Side-chain changes in a nanobody designed against an SsgA family regulator

The target is an SsgA family sporulation/cell division regulator from Actinomycetes.

Target sequence: MEAEYYSAVSEDGDRIEDPSEDALFMMIGDLDGTDNTFLAVRPAGGASGWSVSVTLLDGGRFEVVRRDTARDEHEVTVSASPNDIARELTIWLAARDTGAR

Starting nanobody, numbered sequentially along the chain: QVKLEESGGGLVQAGRSLRLSCAASEHTGPFDYMGWFRQAPGKERESVAVIYILERSTSYADSVKGRFTISRDNAKKTLYLQMNSLKPEDTAVYYCAAGPLGDDEFDSWGQGTQVTVSS

The predicted pose of the binder on its target:
Amino acid sequence: MEAEYYSAVSEDGDRIEDPSEDALFMMIGDLDGTDNTFLAVRPAGGASGWSVSVTLLDGGRFEVVRRDTARDEHEVTVSASPNDIARELTIWLAARDTGAR
Amino acid sequence: QVKLEESGGGLVQAGRSLRLSCAASEHTGPFDYMGWFRQAPGKERESVAVIYILERSTSYADSVKGRFTISRDNAKKTLYLQMNSLKPEDTAVYYCAAGPLGDDEFDSWGQGTQVTVSS
Repeated sequence: MEAEYYSAVSEDGDRIEDPSEDALFMMIGDLDGTDNTFLAVRPAGGASGWSVSVTLLDGGRFEVVRRDTARDEHEVTVSASPNDIARELTIWLAARDTGAR
Repeated sequence: QVKLEESGGGLVQAGRSLRLSCAASEHTGPFDYMGWFRQAPGKERESVAVIYILERSTSYADSVKGRFTISRDNAKKTLYLQMNSLKPEDTAVYYCAAGPLGDDEFDSWGQGTQVTVSS
């Protein structure tokens, strides 16, 4: 079954289709300073013009980049809390499923 | 803006090996893919090898399959090209390139390193 909305993929190759908040939390928690330093969330089909990345920084904080070219949005935030990031991303991602309008 | 720096080029006899390295000196976000390109005098720049970081897959030009290997050290953010069984036709300037997440195009390029293979 293909993803209906989006998929998350980490640098180490872990992939979850239509991830839950808990799945995002676990993927963010699996980031490390060596082989698995970032993950991305991208739309199913790839044509929606938005993406998210979460990158582990030195010192245990995360850089979260949210891009949506259709809305001319590009936001960079830093957070120390995978739980907060997963919650906020789930809300942000839910708002992306608006179609071509 | 990310800065890419190539090293490892030089003059080498046909049949021998070289290993090229490409270091990223700055982060502007994670890369989705990185690659090696080359340009011989009077020719267009061509793709040699690409690594797709999130898919953990690679692709190669037909002319180099079985001889060249692309790899990446994720911790060091360093891309490598191992070039074995070099031929005079591999003579070119080799460029490292990267494409950031959310883009379909390589938008960051190194300055190039000369590889010259003598017969």

All structures and outcomes here are computed rather than measured, and real binding may differ.

If the binder is given P30A, in CDR1, it is predicted to bind the target no differently. Pro30 rests against the target's Phe38 and Ser53. With alanine the binder shifts, so that Ala30 meets the target's Val65 and hydrogen-bonds through its backbone to Arg67. The binder's Glu26 and His27 gain contacts while its Leu54 and Asn74 lose some. These appear to cancel, and the starting design remains the running best.

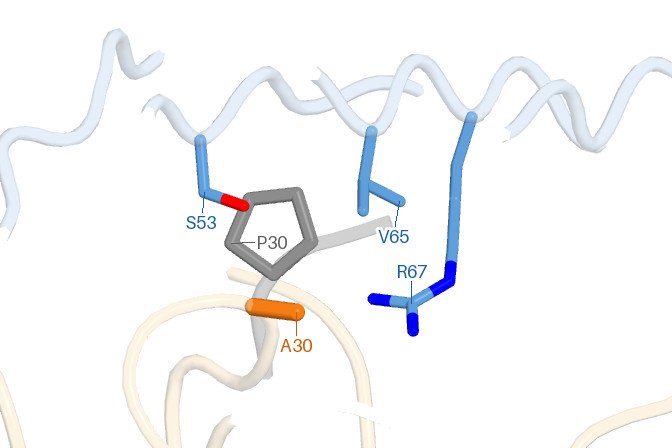
P30A, with the old binder laid onto the new pose, the old side chain gray, the new one orange, and the target's Ser53, Val65 and Arg67 blue. These views use one predicted model apiece and draw its polar contacts as dashes; only those that persist from model to model count as bonds in the text.

Together, P30Y and the CDR2 change I53W are predicted to render the binder less potent. Pro30 and Ile53 both lean on the target's Phe38, and with aromatic rings in their places the model finds no reliable binding arrangement. Crowding is plausible, though neither change can be blamed alone.

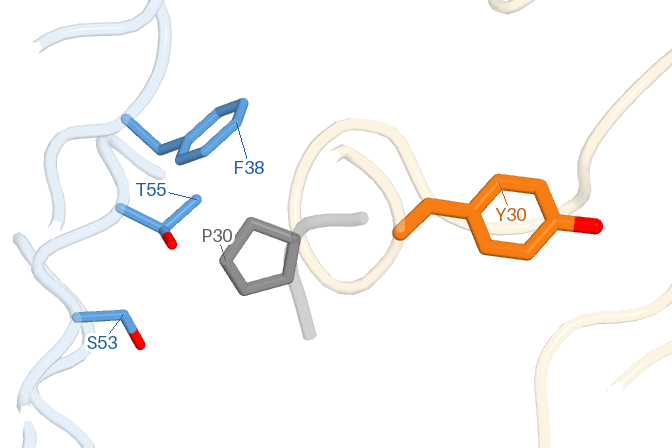
P30Y near the target's Phe38, Ser53 and Thr55, with the variant laid onto the earlier pose.

The model says L54V, in CDR2, weakens the interface. Leu54 lies against the target's Val9 and Phe38, a nonpolar patch on its strands. Valine is also nonpolar but is shorter and may not reach as well. The variant cannot be placed with confidence.

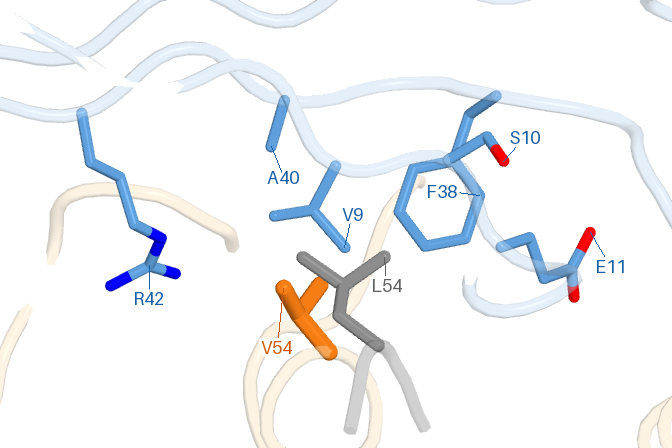
L54V among target residues including Val9, Phe38 and Ala40.

Versus the running best, I53Y is expected to bind worse. Ile53 offers the target's Phe38 a compact hydrocarbon surface, which a long ring tipped with a hydroxyl may match less well. The variant's pose is too uncertain to confirm this.

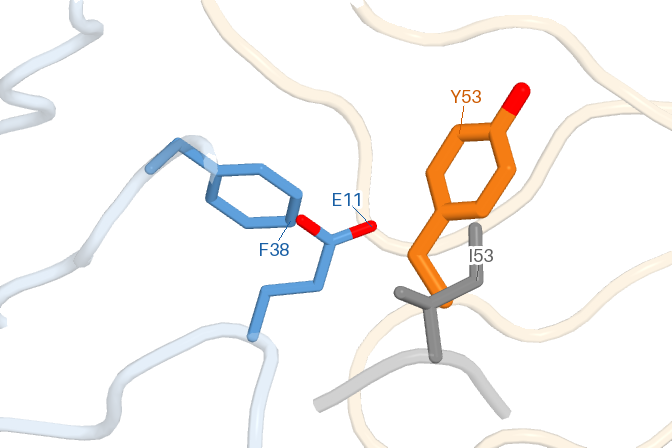
I53Y beside the target's Glu11 and Phe38.

If the binder is given L101D, in CDR3, it is predicted to bind worse. Leu101 covers the target's Ala40 and Ser53, and its backbone hydrogen-bonds to Arg67. Aspartate yields no dependable complex, perhaps because a charge is costly to bury here even with target arginines nearby.

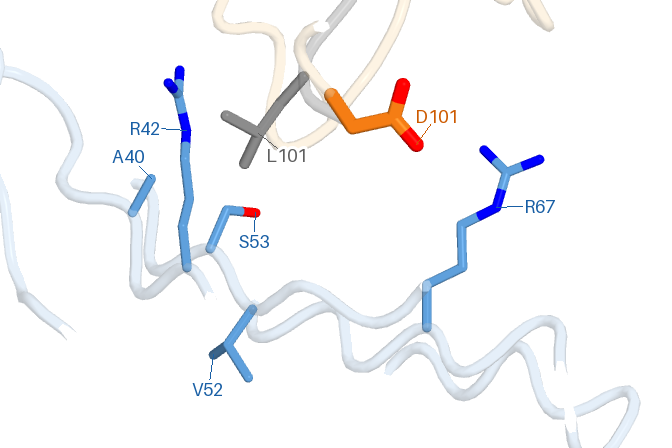
L101D with target residues including Ala40, Arg42, Ser53 and Arg67.

E55G, in CDR2, is predicted to render the binder less potent. Glu55 makes no lasting contact with the target, yet the glycine variant has no well-defined pose. Lost contacts cannot explain this, but glycine may loosen the loop that presents the binder's Ile53 and Leu54.

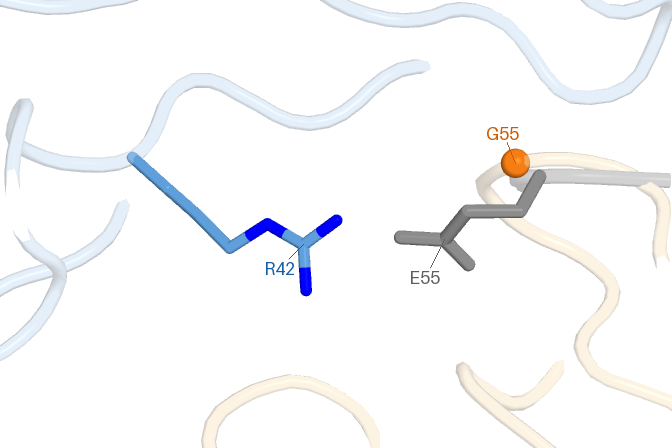
E55G near the target's Arg42, with the variant laid onto the earlier pose.

The model says P100D, in CDR3, strengthens the interface. Pro100 has no stable partner on the target, and Asp100 only grazes its Arg67. Elsewhere, the binder's Arg56 gains a hydrogen bond to the backbone of the target's Glu11, and its Leu101 reaches the target's Ser51, while its Ala75 loses a backbone bond to the target's Thr34. The benefit may owe more to the loops resettling than to charge attraction. This variant becomes the running best.

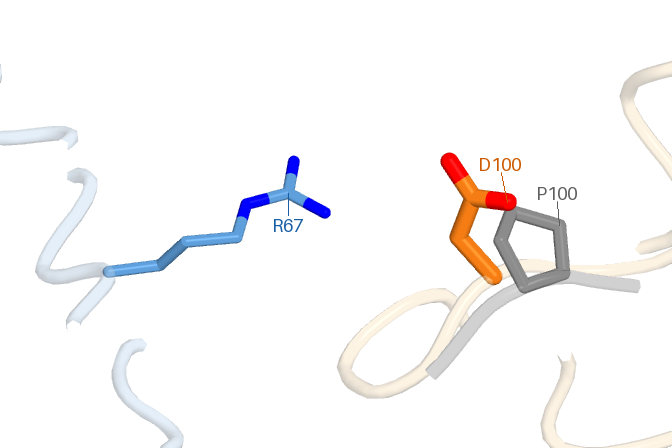
P100D beside the target's Arg67.

Versus the running best, L101V is expected to bind far better. Leu101 touches the target's Ala40, Arg42, Ser51 and Ser53, with a backbone bond to Arg67. Val101 keeps Ala40 and Ser53, gives up the rest and adds Phe38. A longer contact list is therefore not what helps. A short, branched, nonpolar side chain probably sits more snugly on these strands than either leucine or the charged aspartate. L101V is carried forward with P100D.

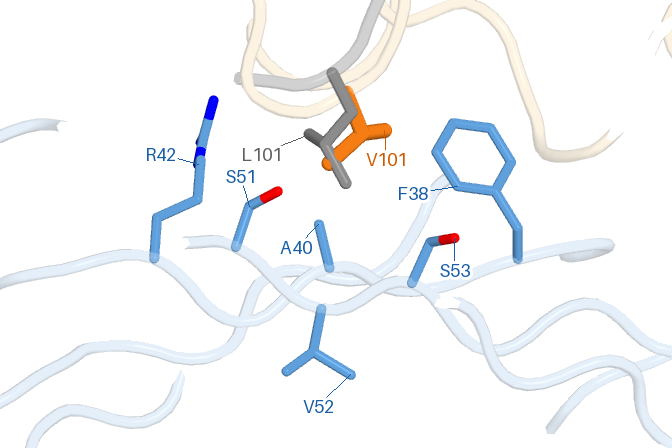
L101V among target residues including Phe38, Ala40 and Ser53.

If the binder is now given P30A, it is predicted to bind far worse. Position 30 again leaves the target's Phe38 and Ser53 for Val65 and a backbone bond to Arg67, and the binder adopts a different pose. A change that was neutral at first is costly here, presumably because there is now a better arrangement to lose.

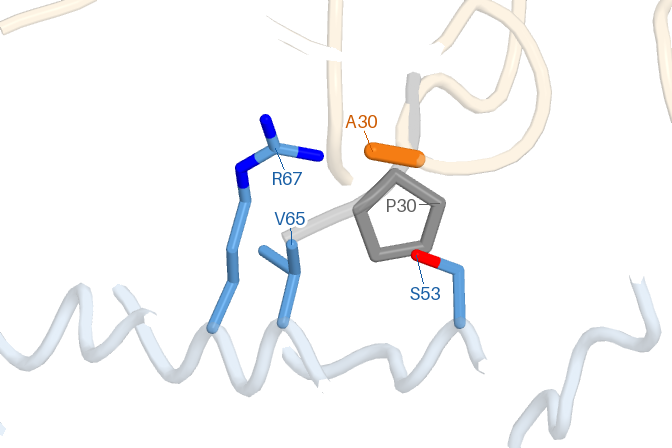
P30A with the target's Ser53, Val65 and Arg67, the old binder laid onto the new pose.

R56S, in CDR2, is predicted to render the binder much less potent. Arg56 reaches an acidic target loop, bonding to the backbone of Glu11 and lying along Asp12. Serine, short and uncharged, makes no lasting contact. New salt bridges form from the binder's Glu55 and Lys77, but its Thr28, Gly29 and Ile53 lose hold of the target's Val76, Glu63 and Phe38, respectively. The arginine thus seems to steady the wider interface.

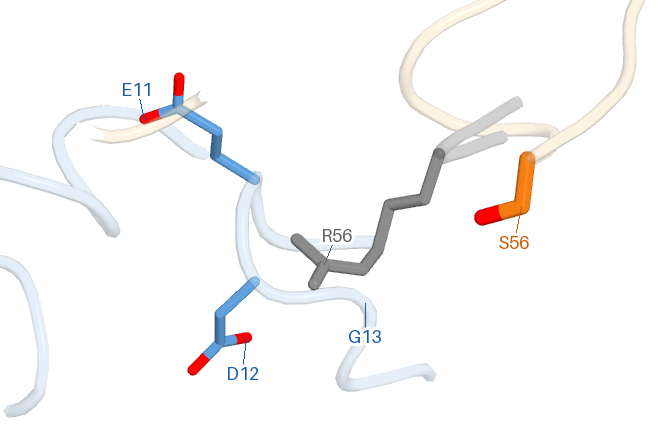
R56S beside the target's Glu11, Asp12 and Gly13.

The model says T28H and P30A, made together in CDR1, strengthen the interface. Thr28 touches the target's Val76, whereas His28 keeps that contact and also lies against and hydrogen-bonds to Glu63. Ala30 gives up the target's Ser53 but this time stays on Phe38. The binder's Ala75 regains its bond to the target's Thr34, and its Val101 trades the target's Phe38 for Arg42. Since P30A alone fares badly in the same background, histidine plausibly anchors the loop, although T28H is not tested by itself. The pair joins the running best.

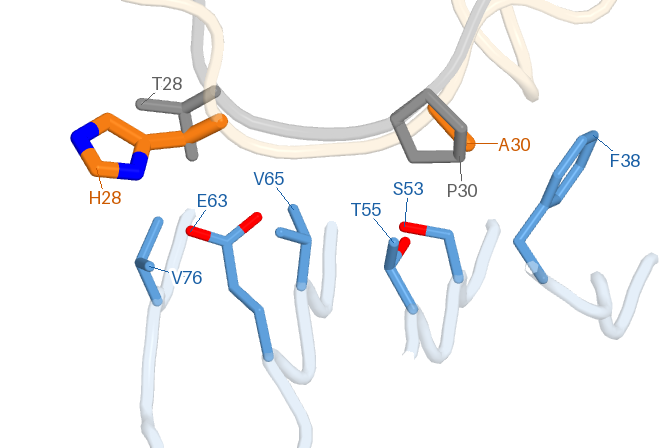
T28H and P30A with target residues including Phe38, Glu63 and Val76.

Versus the running best, I53Y with the CDR3 change D103A is expected to bind far worse. Tyr53 contacts the target's Phe38, as isoleucine does, but Ala103 cannot replace the salt bridge from Asp103 to the target's Arg67. Nearby contacts rearrange, and the Ala75 bond to the target's Thr34 is lost. The missing bridge may matter, but I53Y was already unfavorable alone, so the cost cannot be divided between them.

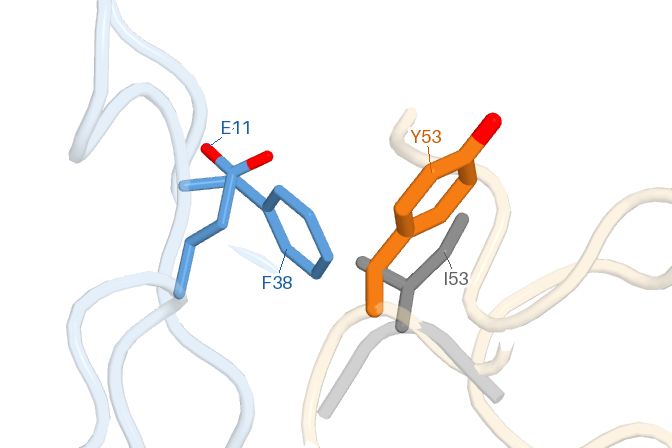
I53Y beside the target's Glu11 and Phe38.

If the binder is given G29K, in CDR1, it is expected to bind far worse. The backbone of Gly29 hydrogen-bonds to the target's Glu63. Lysine might seem a natural partner for that acid, but it makes no lasting contact, and the binder's His28 comes away from the target's Glu63 and Val76 as well. A new salt bridge from the binder's Lys77 to the target's Glu11 does not compensate. The loop probably needs the small size or backbone freedom of glycine.

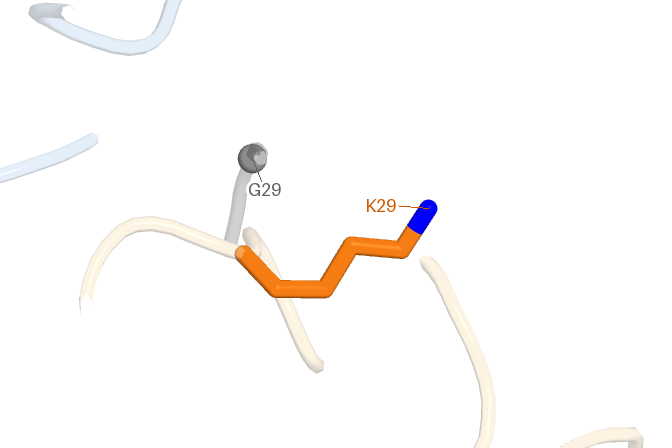
G29K, with the old binder laid onto the new pose and no target residue near enough to draw.

L54K is predicted to render the binder much less potent. It puts a flexible, charged side chain where Leu54 meets the target's Val9 and Phe38, and no credible pose emerges. That nonpolar patch presumably offers little in return for stripping water from the charge.

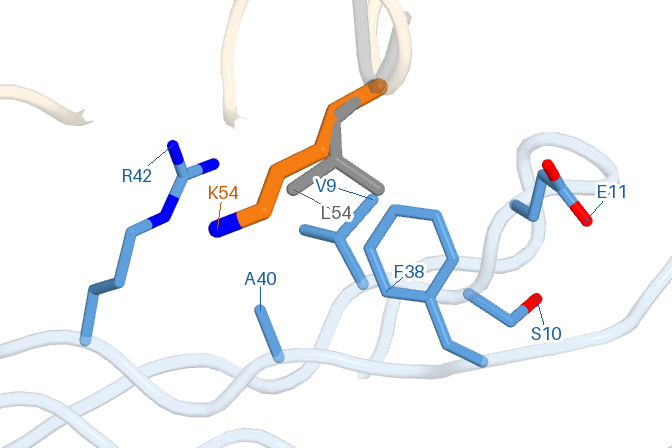
L54K near target residues including Val9 and Phe38, with the variant laid onto the earlier pose.

The model says A30P with D100L leaves the interface about as strong as before. Restored Pro30 touches the target's Ser53 as well as Phe38, while Leu100 loses the faint contact of aspartate with the target's Arg67. The binder's Val101 returns from the target's Arg42 to Phe38, and its Asn74 and Ala75 lose contacts. Unless the changes offset each other, neither Ala30 nor Asp100 seems essential. The running best is unchanged.

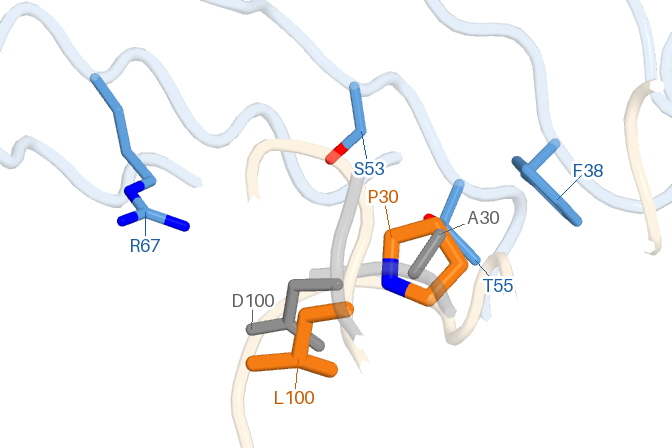
A30P and D100L with the target's Phe38, Ser53, Thr55 and Arg67.

Versus the running best, A30L is expected to bind far worse. Leu30 keeps the target's Phe38 and adds Ser53, much as proline does. However, the binder's Gly29 loses its bond to the target's Glu63, its Arg56 leaves the target's Asp12, and its Arg72 loses a salt bridge to the target's Glu11. The larger side chain may prop the surfaces apart.

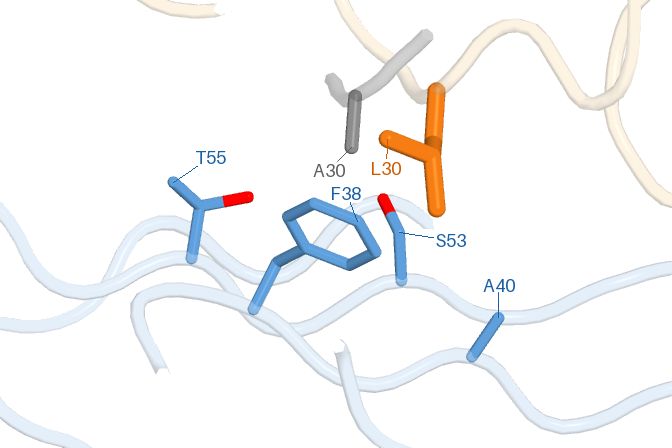
A30L among the target's Phe38, Ala40, Ser53 and Thr55.

If the binder is given L54I, it is predicted to bind worse. Ile54 touches the target's Val9 and Phe38 just as Leu54 does, so the contacts do not explain the loss. Branching next to the backbone, a feature shared with valine, may suit this site less well.

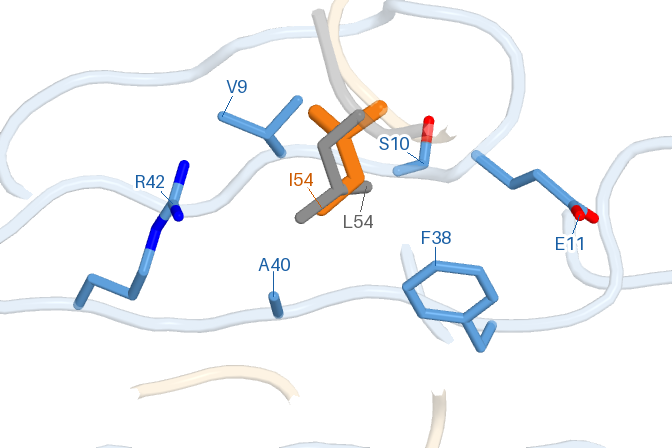
L54I among target residues including Val9, Phe38 and Ala40.

L54W is predicted to render the binder much less potent. The contacts of Leu54 with the target's Val9 and Phe38 give way to a complex that cannot be modelled reliably, possibly because the indole ring is too large. Taken with valine, lysine and isoleucine, this suggests that the site selects for the shape of leucine as well as its nonpolar character.

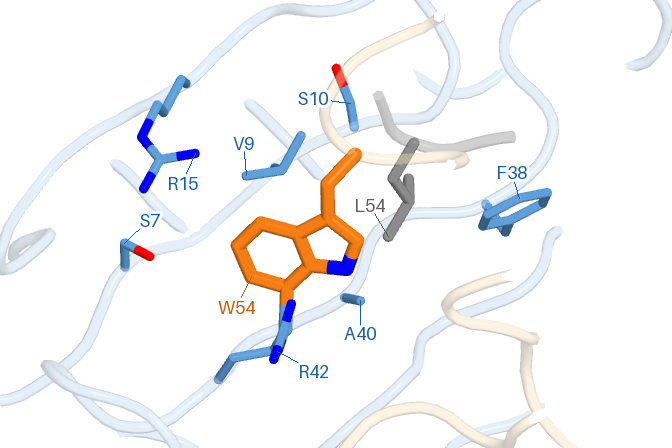
L54W among target residues including Val9, Arg15 and Phe38.

The best design overall carries T28H, P30A, P100D and L101V. Its modelled interface is confident, and it is predicted to bind far better than the starting nanobody.

Final sequence: QVKLEESGGGLVQAGRSLRLSCAASEHHGAFDYMGWFRQAPGKERESVAVIYILERSTSYADSVKGRFTISRDNAKKTLYLQMNSLKPEDTAVYYCAAGDVGDDEFDSWGQGTQVTVSS

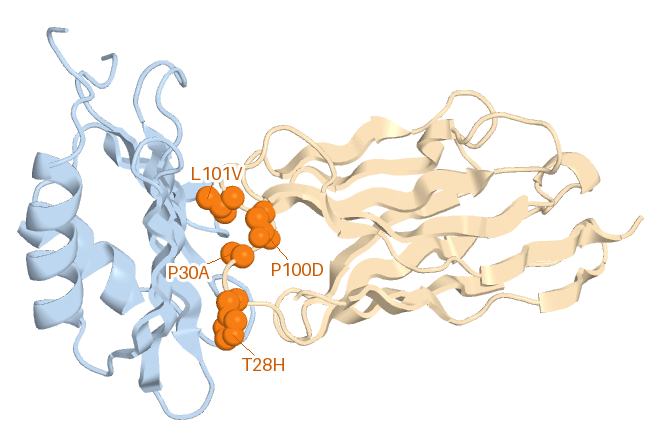
The final complex, with the target pale blue, the binder pale orange and the side chains that differ from the start as orange spheres.

The predictions favor a binder that covers the target's Val9, Phe38 and Ala40 with modestly sized nonpolar side chains: isoleucine at binder position 53, leucine at 54 and valine at 101. Position 30 does best with proline, or with alanine when His28 accompanies it.

Around this center, they favor polar partners for the target's charged residues. The binder's His28 and the backbone of Gly29 engage the target's Glu63, while the binder's Arg56 and Arg72 hold the acidic loop at Glu11 and Asp12. The binder's Asp32 and Asp103 pair with the target's Arg42 and Arg67, although neither they nor Arg72 are tested singly. At binder position 100, aspartate is preferred to proline, but its charge may be dispensable.

The predictions disfavor aromatic rings at binder positions 53 and 54, leucine at 30, a charge at 54 or 101, lysine in place of Gly29, serine in place of Arg56, and glycine at 55. Throughout, a close fit that preserves the surrounding contacts is favored over a larger side chain that simply touches more of the target.